Interviewer: The target is a fungal N-terminal domain-containing protein from the family Herpotrichiellaceae, and the starting binder is a nanobody. Both are numbered sequentially along the chain.
Target: MDLLLREEAGRAQDISEILNAVRNNDLDHEQDITLAITGLNGLSWALRELNRQIDAVNGRLRKTFANDLKLLQHSVAFTLQDVWTILGRLPRVAIAADYQDAWKELVRYCTNMGKQTLDMRLKTYELFACSLCKVLQR
Starting nanobody: EVQLQASGGGLVQPGGSLRLSCAASGITFRLSVFSWYRQAPGKQREVVATIRIGGDTEYQDSVEGRFTISRDMAKNTVYLQMNSLKPEDTAVYFCNAEDIRSPGEEYWGQGTQVTVSS

Here is the predicted structure of the unmutated complex.
């Protein structure tokens, strides 16, 4: 089975670059947007590292590892797709207010999910990916 | 309306160079992922190079070190510099874009023929 971790790492990286444009146009929330950008880049790196370690495995992955990997991939893909959809509402020629509205909508999305800021959710995925790397190293 | 116009193909000897261009309009250029694909006779279309939104590049193993994807934000144009060309690089080359406003949708340019022959 070809794992799509590289694809999701690329999407996380792309979203972080879109958020750079949002940050440049919403200085009142610069620090919070920076935390999200850092979280996306950290997740992107962790997914690429996990993919690299999976590629190096000689033999079959254990069933419990494969199930945890699917859970991670599904959770990441779902979150990144939702974020992408929100940011995709930016018009082709955007003004500062459009970027500010996009950030407000993204914050509302996280609040409606009831638990965490975006950076905290992304950190959870990063730590999950790192834990799977540790399993492979033993 | 999204338009991708690829050009710059031609006939070249082995070891030669070509530069393909893809002029883009109707998309948000700075927030798009661009790729070059190629299709040789009787083969499936395959990705050759990708430039991501932040400028990072990715290459197929067989072209890495010989091909360079780049972009010019002022001209809304993506390039593929192809050096050390081999007969195996003979194909129709297509540019491709994915715009942030159309997640999951890809736009395709017309192909440009590259032929590497003595």
Where does the nanobody sit?

Designer: Mostly on helices. One face runs from the target's Arg6 to Ala21, with acidic Glu7, Asp14 and Glu17 beside greasy Ile18. Next to it lie Trp84, Leu87 and Gly88, then a loop from Leu90 to Ala94 that includes Arg92. Arg48 and Tyr99 sit at the edges. Everything we discuss, structures and outcomes alike, is computed; no experiment stands behind it.

Interviewer: The first mutant is p.Gly26Asp/p.Ile27Leu/p.Gly54Tyr/p.Asp56Glu. Does it make this binder stickier to the target?

Designer: In the parent, Gly26 and Ile27 graze the target's Arg92, Gly54 grazes Glu17, and Asp56 hydrogen-bonds to Gln13. The prediction is no, less sticky, so the parent stays. The model can't place the new side chains reliably, so the contacts don't say why.

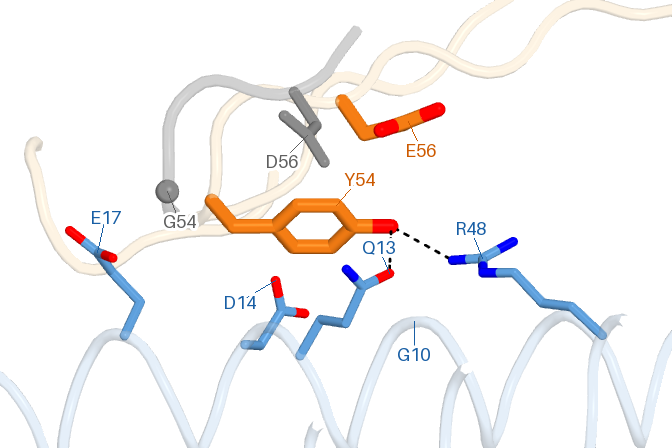
Swaps p.Gly54Tyr and p.Asp56Glu near target Gln13, Asp14 and Glu17; old side chains gray, new ones orange, target residues blue. These views use one predicted model apiece and draw its polar contacts as dashes; the discussion ignores those that don't recur across predictions.

Interviewer: How does p.Leu31Phe/p.Ile100Asn alter the interaction?

Designer: Leu31 packs against the target's Ile18, and Ile100 against Ile18, Trp84, Leu87 and Gly88. The interaction is predicted to be greatly enhanced, and both swaps carry forward. Phe31 now covers Ala21 as well as Ile18, while the Asn100 side chain hydrogen-bonds to the backbone of Leu87. The larger aromatic ring probably suits that greasy patch, though the two swaps aren't separated.

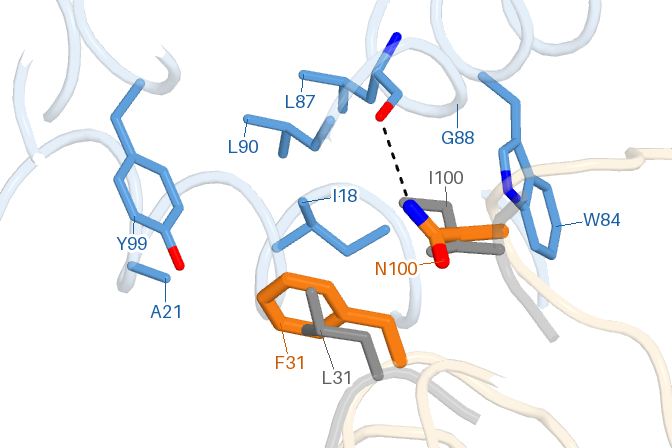
Swaps p.Leu31Phe and p.Ile100Asn beside target Ile18, Ala21, Trp84 and Leu87.

Interviewer: Next is p.Gly26Gln/p.Ile27Asp. Beneficial, detrimental or neutral?

Designer: Both old residues only skim the target's Arg92. The predicted label is detrimental, by a wide margin, and the parent is kept. An acid near an arginine might sound helpful, but no dependable placement comes out, so the result goes unexplained.

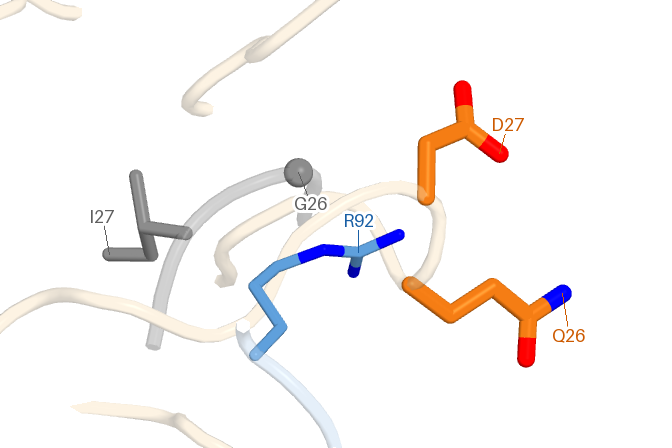
Swaps p.Gly26Gln and p.Ile27Asp near target Arg92, laid onto the earlier design's pose.

Interviewer: Now p.Thr28Ile/p.Gly54Ser/p.Asp99Glu. How would its affinity compare with the parent's?

Designer: Thr28 packs on the target's Arg92, Gly54 grazes Glu17, and Asp99 grazes Trp84. Higher affinity than the parent is predicted, so this mutant becomes the new parent. Ile28 keeps the Arg92 contact. Ser54 packs on Gln13, and its backbone hydrogen-bonds to Asp14. Glu99 forms a salt bridge with Arg92, plausibly because its side chain is longer than aspartate's. Elsewhere, Arg52 gains a salt bridge with Glu7, and Asp56 trades Gln13 for a salt bridge with Arg48.

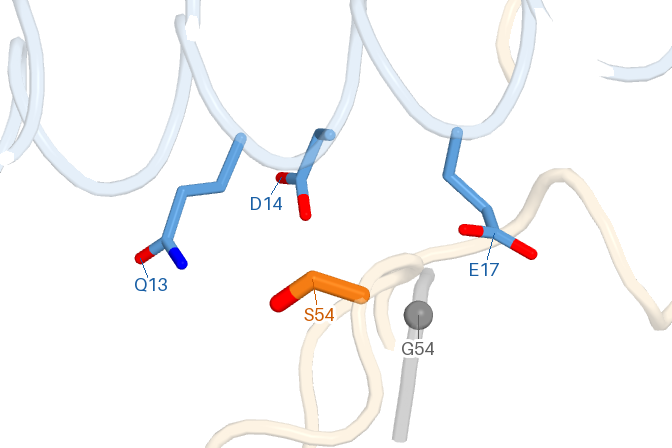
Swap p.Gly54Ser by target Gln13, Asp14 and Glu17.

Interviewer: Is binding worse or better with p.Arg30Ser/p.Phe31Trp/p.Asn100Leu/p.Ser102Gly?

Designer: Arg30 hydrogen-bonds to the target's Tyr99, and Phe31 packs on Ile18 and Ala21. Asn100 packs on Ile18 and Trp84, its side chain bonding to the backbone of Trp84 and Gly88. Ser102 packs on Thr85 and Gly88, with a side-chain hydrogen bond to Thr85's backbone and a backbone pairing with Gly88. Worse, the model predicts, and by a lot; the parent holds. Ser30 touches nothing steadily, Trp31 swaps Ala21 for Leu90, Leu100 keeps the packing, and Gly102 merely grazes. Glycine has no side chain to replace serine's contacts, which may be part of the loss.

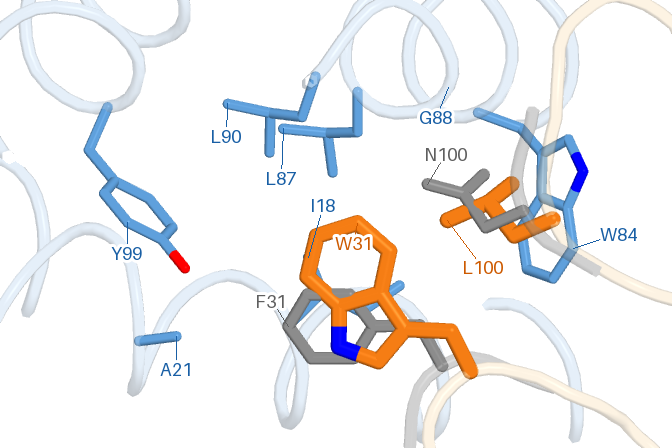
Swaps p.Phe31Trp and p.Asn100Leu near target Ile18, Ala21, Trp84 and Leu90.

Interviewer: Is p.Gly26Asp/p.Ile53Thr/p.Arg101Lys a tighter or a looser binder?

Designer: Gly26's backbone hydrogen-bonds to the target's Arg92. Ile53's backbone does the same to Asp14, while its side chain packs on Asp14, Glu17, Ile18 and Trp84. Arg101 lies against Arg92 despite the like charge. Looser, and far looser, is the prediction, so nothing carries forward. The new contacts can't be modelled with confidence. Threonine is smaller and more polar than isoleucine, so it may fill the greasy spot poorly.

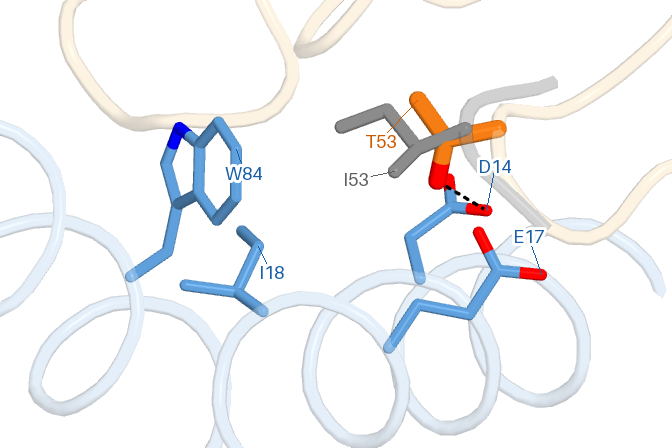
Swap p.Ile53Thr among target Asp14, Glu17, Ile18 and Trp84.

Interviewer: Does p.Ser54Asn/p.Asp56Glu/p.Glu99Asp/p.Asn100Ile make it stickier?

Designer: These residues hold the contacts just built: Ser54 with the target's Gln13 and Asp14, Asp56 with Arg48, Glu99 with Arg92, and Asn100 with Ile18, Trp84 and Gly88. No, it is predicted to be much less sticky, and the parent remains. Asn54 moves to Glu17, Glu56 to Gln13, and Asp99 only skims Trp84. Ile100 packs broadly, on Ile18, Trp84, Leu87 and Gly88, yet Arg52 loses its salt bridge with Glu7. The lost charge pairs are a likely cost.

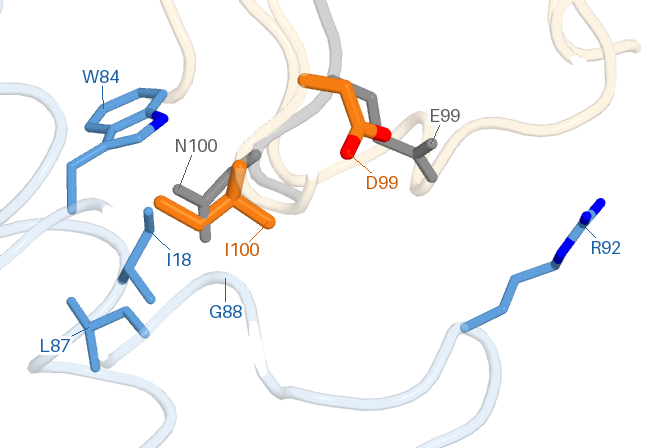
Swaps p.Glu99Asp and p.Asn100Ile by target Arg92, Ile18, Trp84 and Leu87.

Interviewer: And p.Ile27Val/p.Arg30Gly/p.Ser102Ala/p.Tyr107Ile: how does that change the interaction?

Designer: Ile27 grazes the target's Arg92, Arg30 hydrogen-bonds to Tyr99, Ser102 bonds to Thr85 and Gly88, and Tyr107 hydrogen-bonds to Arg92. The interaction is predicted to be strongly diminished; the parent stays. Ala102 still packs on Thr85, but the other three new residues make no steady contact. Several polar side chains disappear together, which probably hurts.

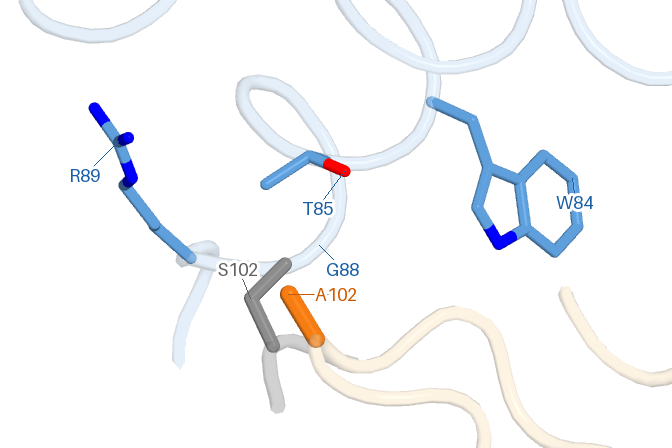
Swap p.Ser102Ala near target Trp84, Thr85 and Gly88.

Interviewer: Choose a label for p.Ser54Asn/p.Asn100Val/p.Arg101His/p.Tyr107Phe.

Designer: Ser54 sits on the target's Gln13 and Asp14, Asn100 on Ile18 and Trp84, Arg101 on Arg92, and Tyr107 hydrogen-bonds to Arg92. Detrimental, heavily so, is the predicted label, and the parent is unchanged. Asn54 turns to Glu17, Val100 packs on Ile18, Trp84 and Leu87, and His101 bonds to Leu90's backbone. Phe107 touches nothing steadily, plausibly because it lacks tyrosine's hydroxyl. Arg52 again loses Glu7.

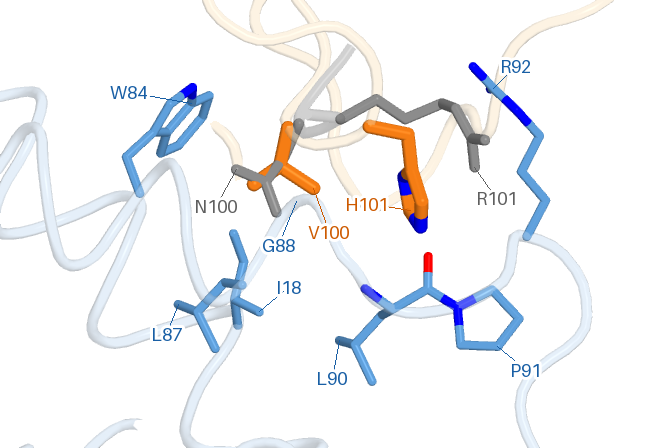
Swaps p.Asn100Val and p.Arg101His around target Trp84, Leu87, Leu90 and Arg92.

Interviewer: Imagine the parent with only p.Gly26Trp/p.Ile28Leu/p.Asn100Phe/p.Ser102Thr. How does its affinity compare?

Designer: Gly26 and Ile28 both meet the target's Arg92, Asn100 meets Ile18, Trp84 and Gly88, and Ser102 meets Thr85 and Gly88. Much lower affinity is predicted, so the parent stands. The modelled placement is too uncertain to read, though two of the swaps add large aromatics that may not fit.

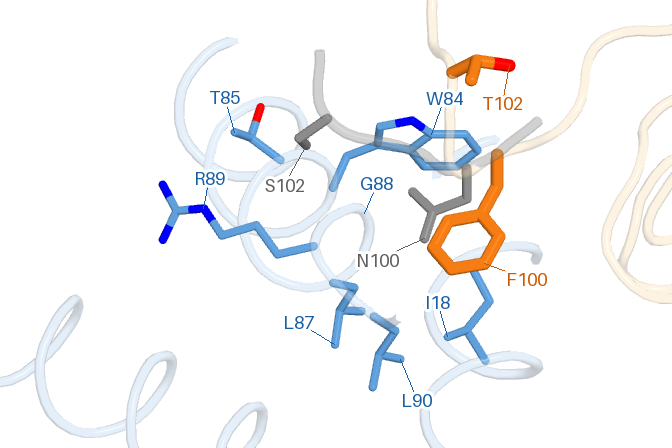
Swaps p.Asn100Phe and p.Ser102Thr near target Ile18, Trp84, Thr85 and Gly88.

Interviewer: Is binding better or worse with p.Phe31Leu/p.Ser54Gly, which restores two starting residues?

Designer: Phe31 covers the target's Ile18 and Ala21; Ser54 packs on Gln13 and bonds to Asp14 through its backbone. Much worse, by prediction, and both parent residues are retained. Leu31 has no steady contact and Gly54 just brushes Glu17. Arg30 also loses Tyr99, and Arg52 loses Glu7. The smaller side chains probably leave the surface less covered.

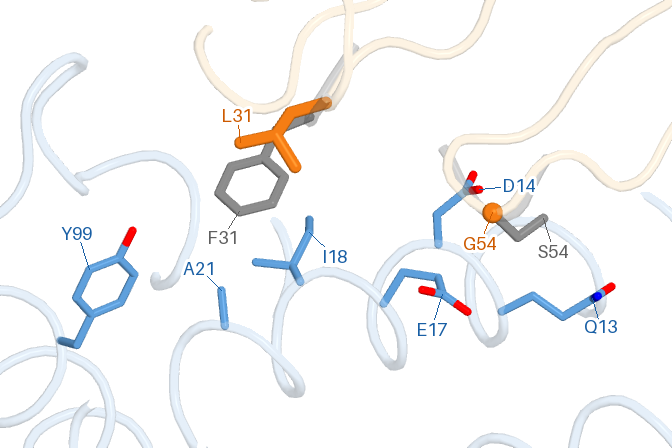
Swaps p.Phe31Leu and p.Ser54Gly near target Gln13, Asp14, Ile18 and Ala21.

Interviewer: Tighter or looser with p.Arg52Ala/p.Glu98Lys?

Designer: Arg52 makes salt bridges with the target's Glu7 and Asp14 and packs on Gly10; Glu98 grazes Trp84. Far looser, the model predicts, and the parent is kept. No reliable new contacts emerge, but alanine can't supply the positive charge those two acids face, a likely contributor.

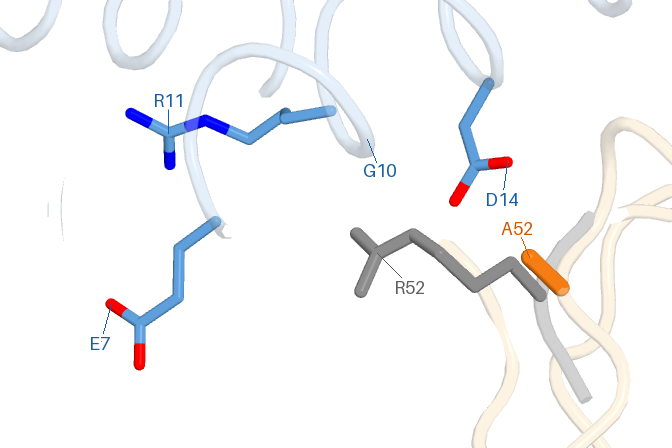
Swap p.Arg52Ala beside target Glu7, Gly10 and Asp14.

Interviewer: Does p.Ile28Trp/p.Asn100Leu/p.Gly104Pro/p.Glu106Asp make the binder stickier?

Designer: Ile28 packs on the target's Arg92, Asn100 on Ile18 and Trp84 with bonds to the backbone of Trp84 and Gly88, while Gly104 and Glu106 touch nothing steadily. Yes, stickier, by prediction, and all four swaps enter the new parent. Trp28 spreads over Leu90, Pro91 and Arg92, and Leu100 packs on Ile18, Trp84, Leu87 and Gly88. Pro104 grazes Gln81, Asp106 stays clear, and Arg30 loses Tyr99. The added nonpolar contact likely outweighs the lost hydrogen bonds.

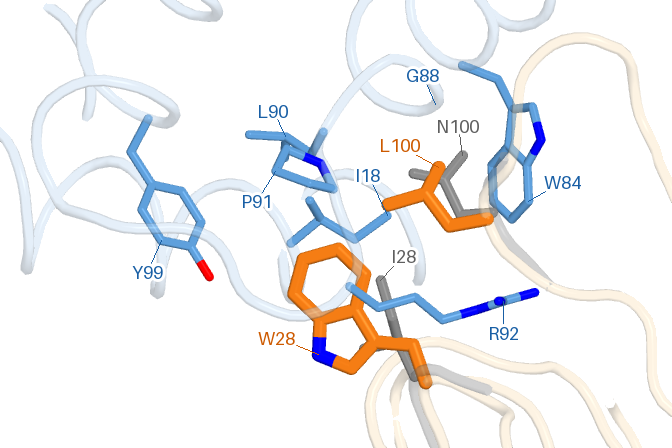
Swaps p.Ile28Trp and p.Asn100Leu by target Ile18, Trp84, Leu90, Pro91 and Arg92.

Interviewer: What does p.Trp28Ile/p.Ser102Gly do to the interaction?

Designer: Trp28 covers the target's Leu90, Pro91 and Arg92; Ser102 packs on Thr85 and Gly88 and pairs with Gly88 through the backbone. The interaction is predicted to be greatly diminished, so the parent stays. Ile28 reaches only Arg92 and Gly102 barely makes contact. Arg30 regains Tyr99, but Glu98 loses a salt bridge with Arg11. Less side-chain surface at both positions is the probable problem.

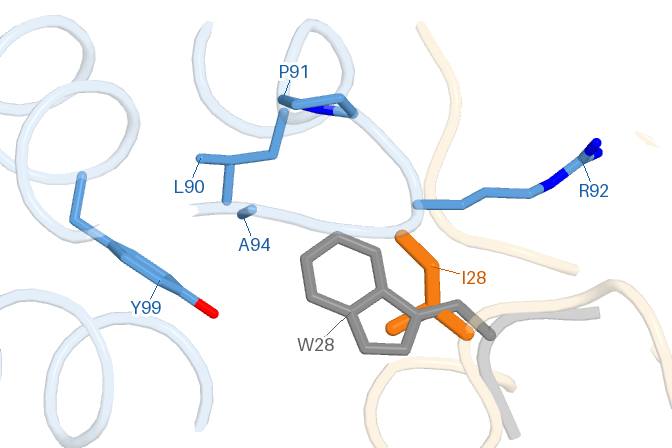
Swap p.Trp28Ile near target Leu90, Pro91 and Arg92.

Interviewer: Beneficial, detrimental or neutral: p.Arg30Tyr/p.Glu99Gln?

Designer: Arg30 now only grazes the target's Ala21, while Glu99 holds its salt bridge with Arg92. Detrimental, by a large predicted margin; the parent is retained. Tyr30 gains packing and a hydrogen bond at Glu17, but Gln99 makes no steady contact. Glutamine is neutral, so it can't form that salt bridge, which may explain part of the drop.

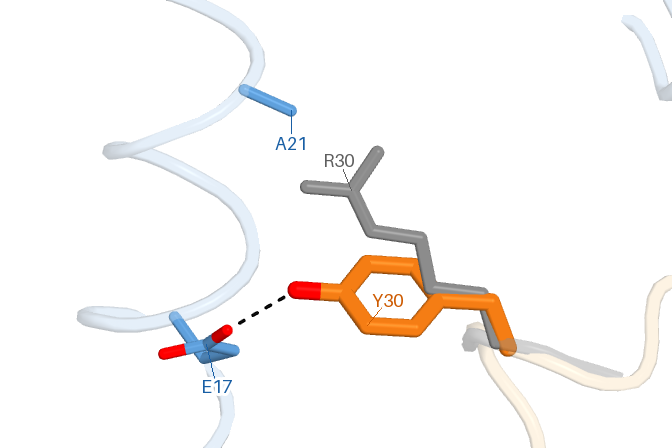
Swap p.Arg30Tyr by target Glu17 and Ala21.

Interviewer: And the affinity of p.Ile27Ala/p.Ile53Val/p.Leu100Tyr/p.Pro104Ala against the parent?

Designer: Ile27 grazes the target's Arg92 and Pro104 grazes Gln81. Ile53 packs on Asp14, Glu17, Ile18 and Trp84, and Leu100 on Ile18, Trp84, Leu87 and Gly88. Much lower affinity is predicted, and the parent holds. Tyr100 even adds Ile15, but Val53 keeps only Asp14, and Ala27 and Ala104 have no steady contact. The smaller valine probably gives up useful packing.

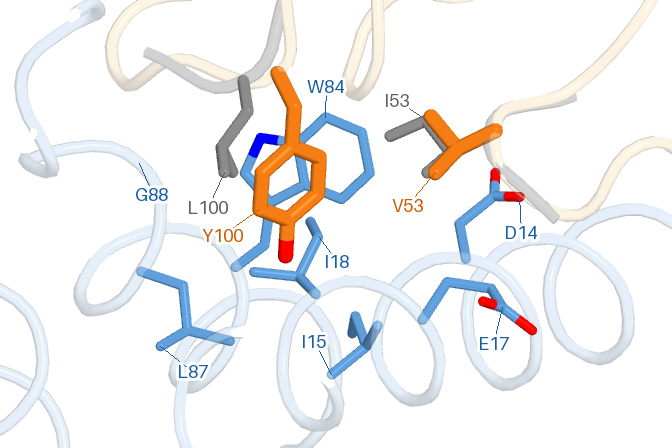
Swaps p.Ile53Val and p.Leu100Tyr near target Asp14, Ile15, Ile18 and Trp84.

Interviewer: So which design ends up best?

Designer: The parent from p.Ile28Trp/p.Asn100Leu/p.Gly104Pro/p.Glu106Asp, predicted to be far better than the start.
Best design: EVQLQASGGGLVQPGGSLRLSCAASGIWFRFSVFSWYRQAPGKQREVVATIRISGDTEYQDSVEGRFTISRDMAKNTVYLQMNSLKPEDTAVYFCNAEELRSPPEDYWGQGTQVTVSS

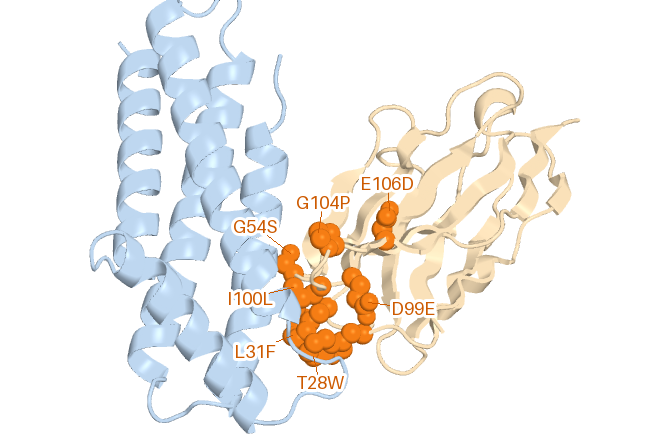
The whole complex, target pale blue and binder pale orange, with side chains that differ from the start as orange spheres.

Interviewer: What does this target want from a binder?

Designer: The predictions favor greasy side chains over its nonpolar patches: Phe31 on Ile18 and Ala21, Ile53 and Leu100 around Ile18 and Trp84, and Trp28 across Leu90 and Pro91. They also favor matched charges: Arg52 facing Asp14, Asp56 facing Arg48, Glu98 facing Arg11, and Glu99 facing Arg92. Small or polar partners help too, with Ser54 near Gln13 and Asp14, Ser102 at Gly88, and Tyr107 bonding to Arg92.

Interviewer: And what should a designer avoid?

Designer: Shrinking Phe31, Trp28 or Ile53, removing the charge at Arg52 or Glu99, and replacing Ser102, since mutants with glycine, alanine or threonine there all fall far behind. Changes at Gly26 and Ile27 also appear only in losing mutants. Position 100 is subtler: asparagine and leucine each appear in a winning mutant, yet leucine also appears in a losing one, and bulkier packing there doesn't guarantee a gain. Every mutant combines swaps, so these are leanings rather than proof about any single residue.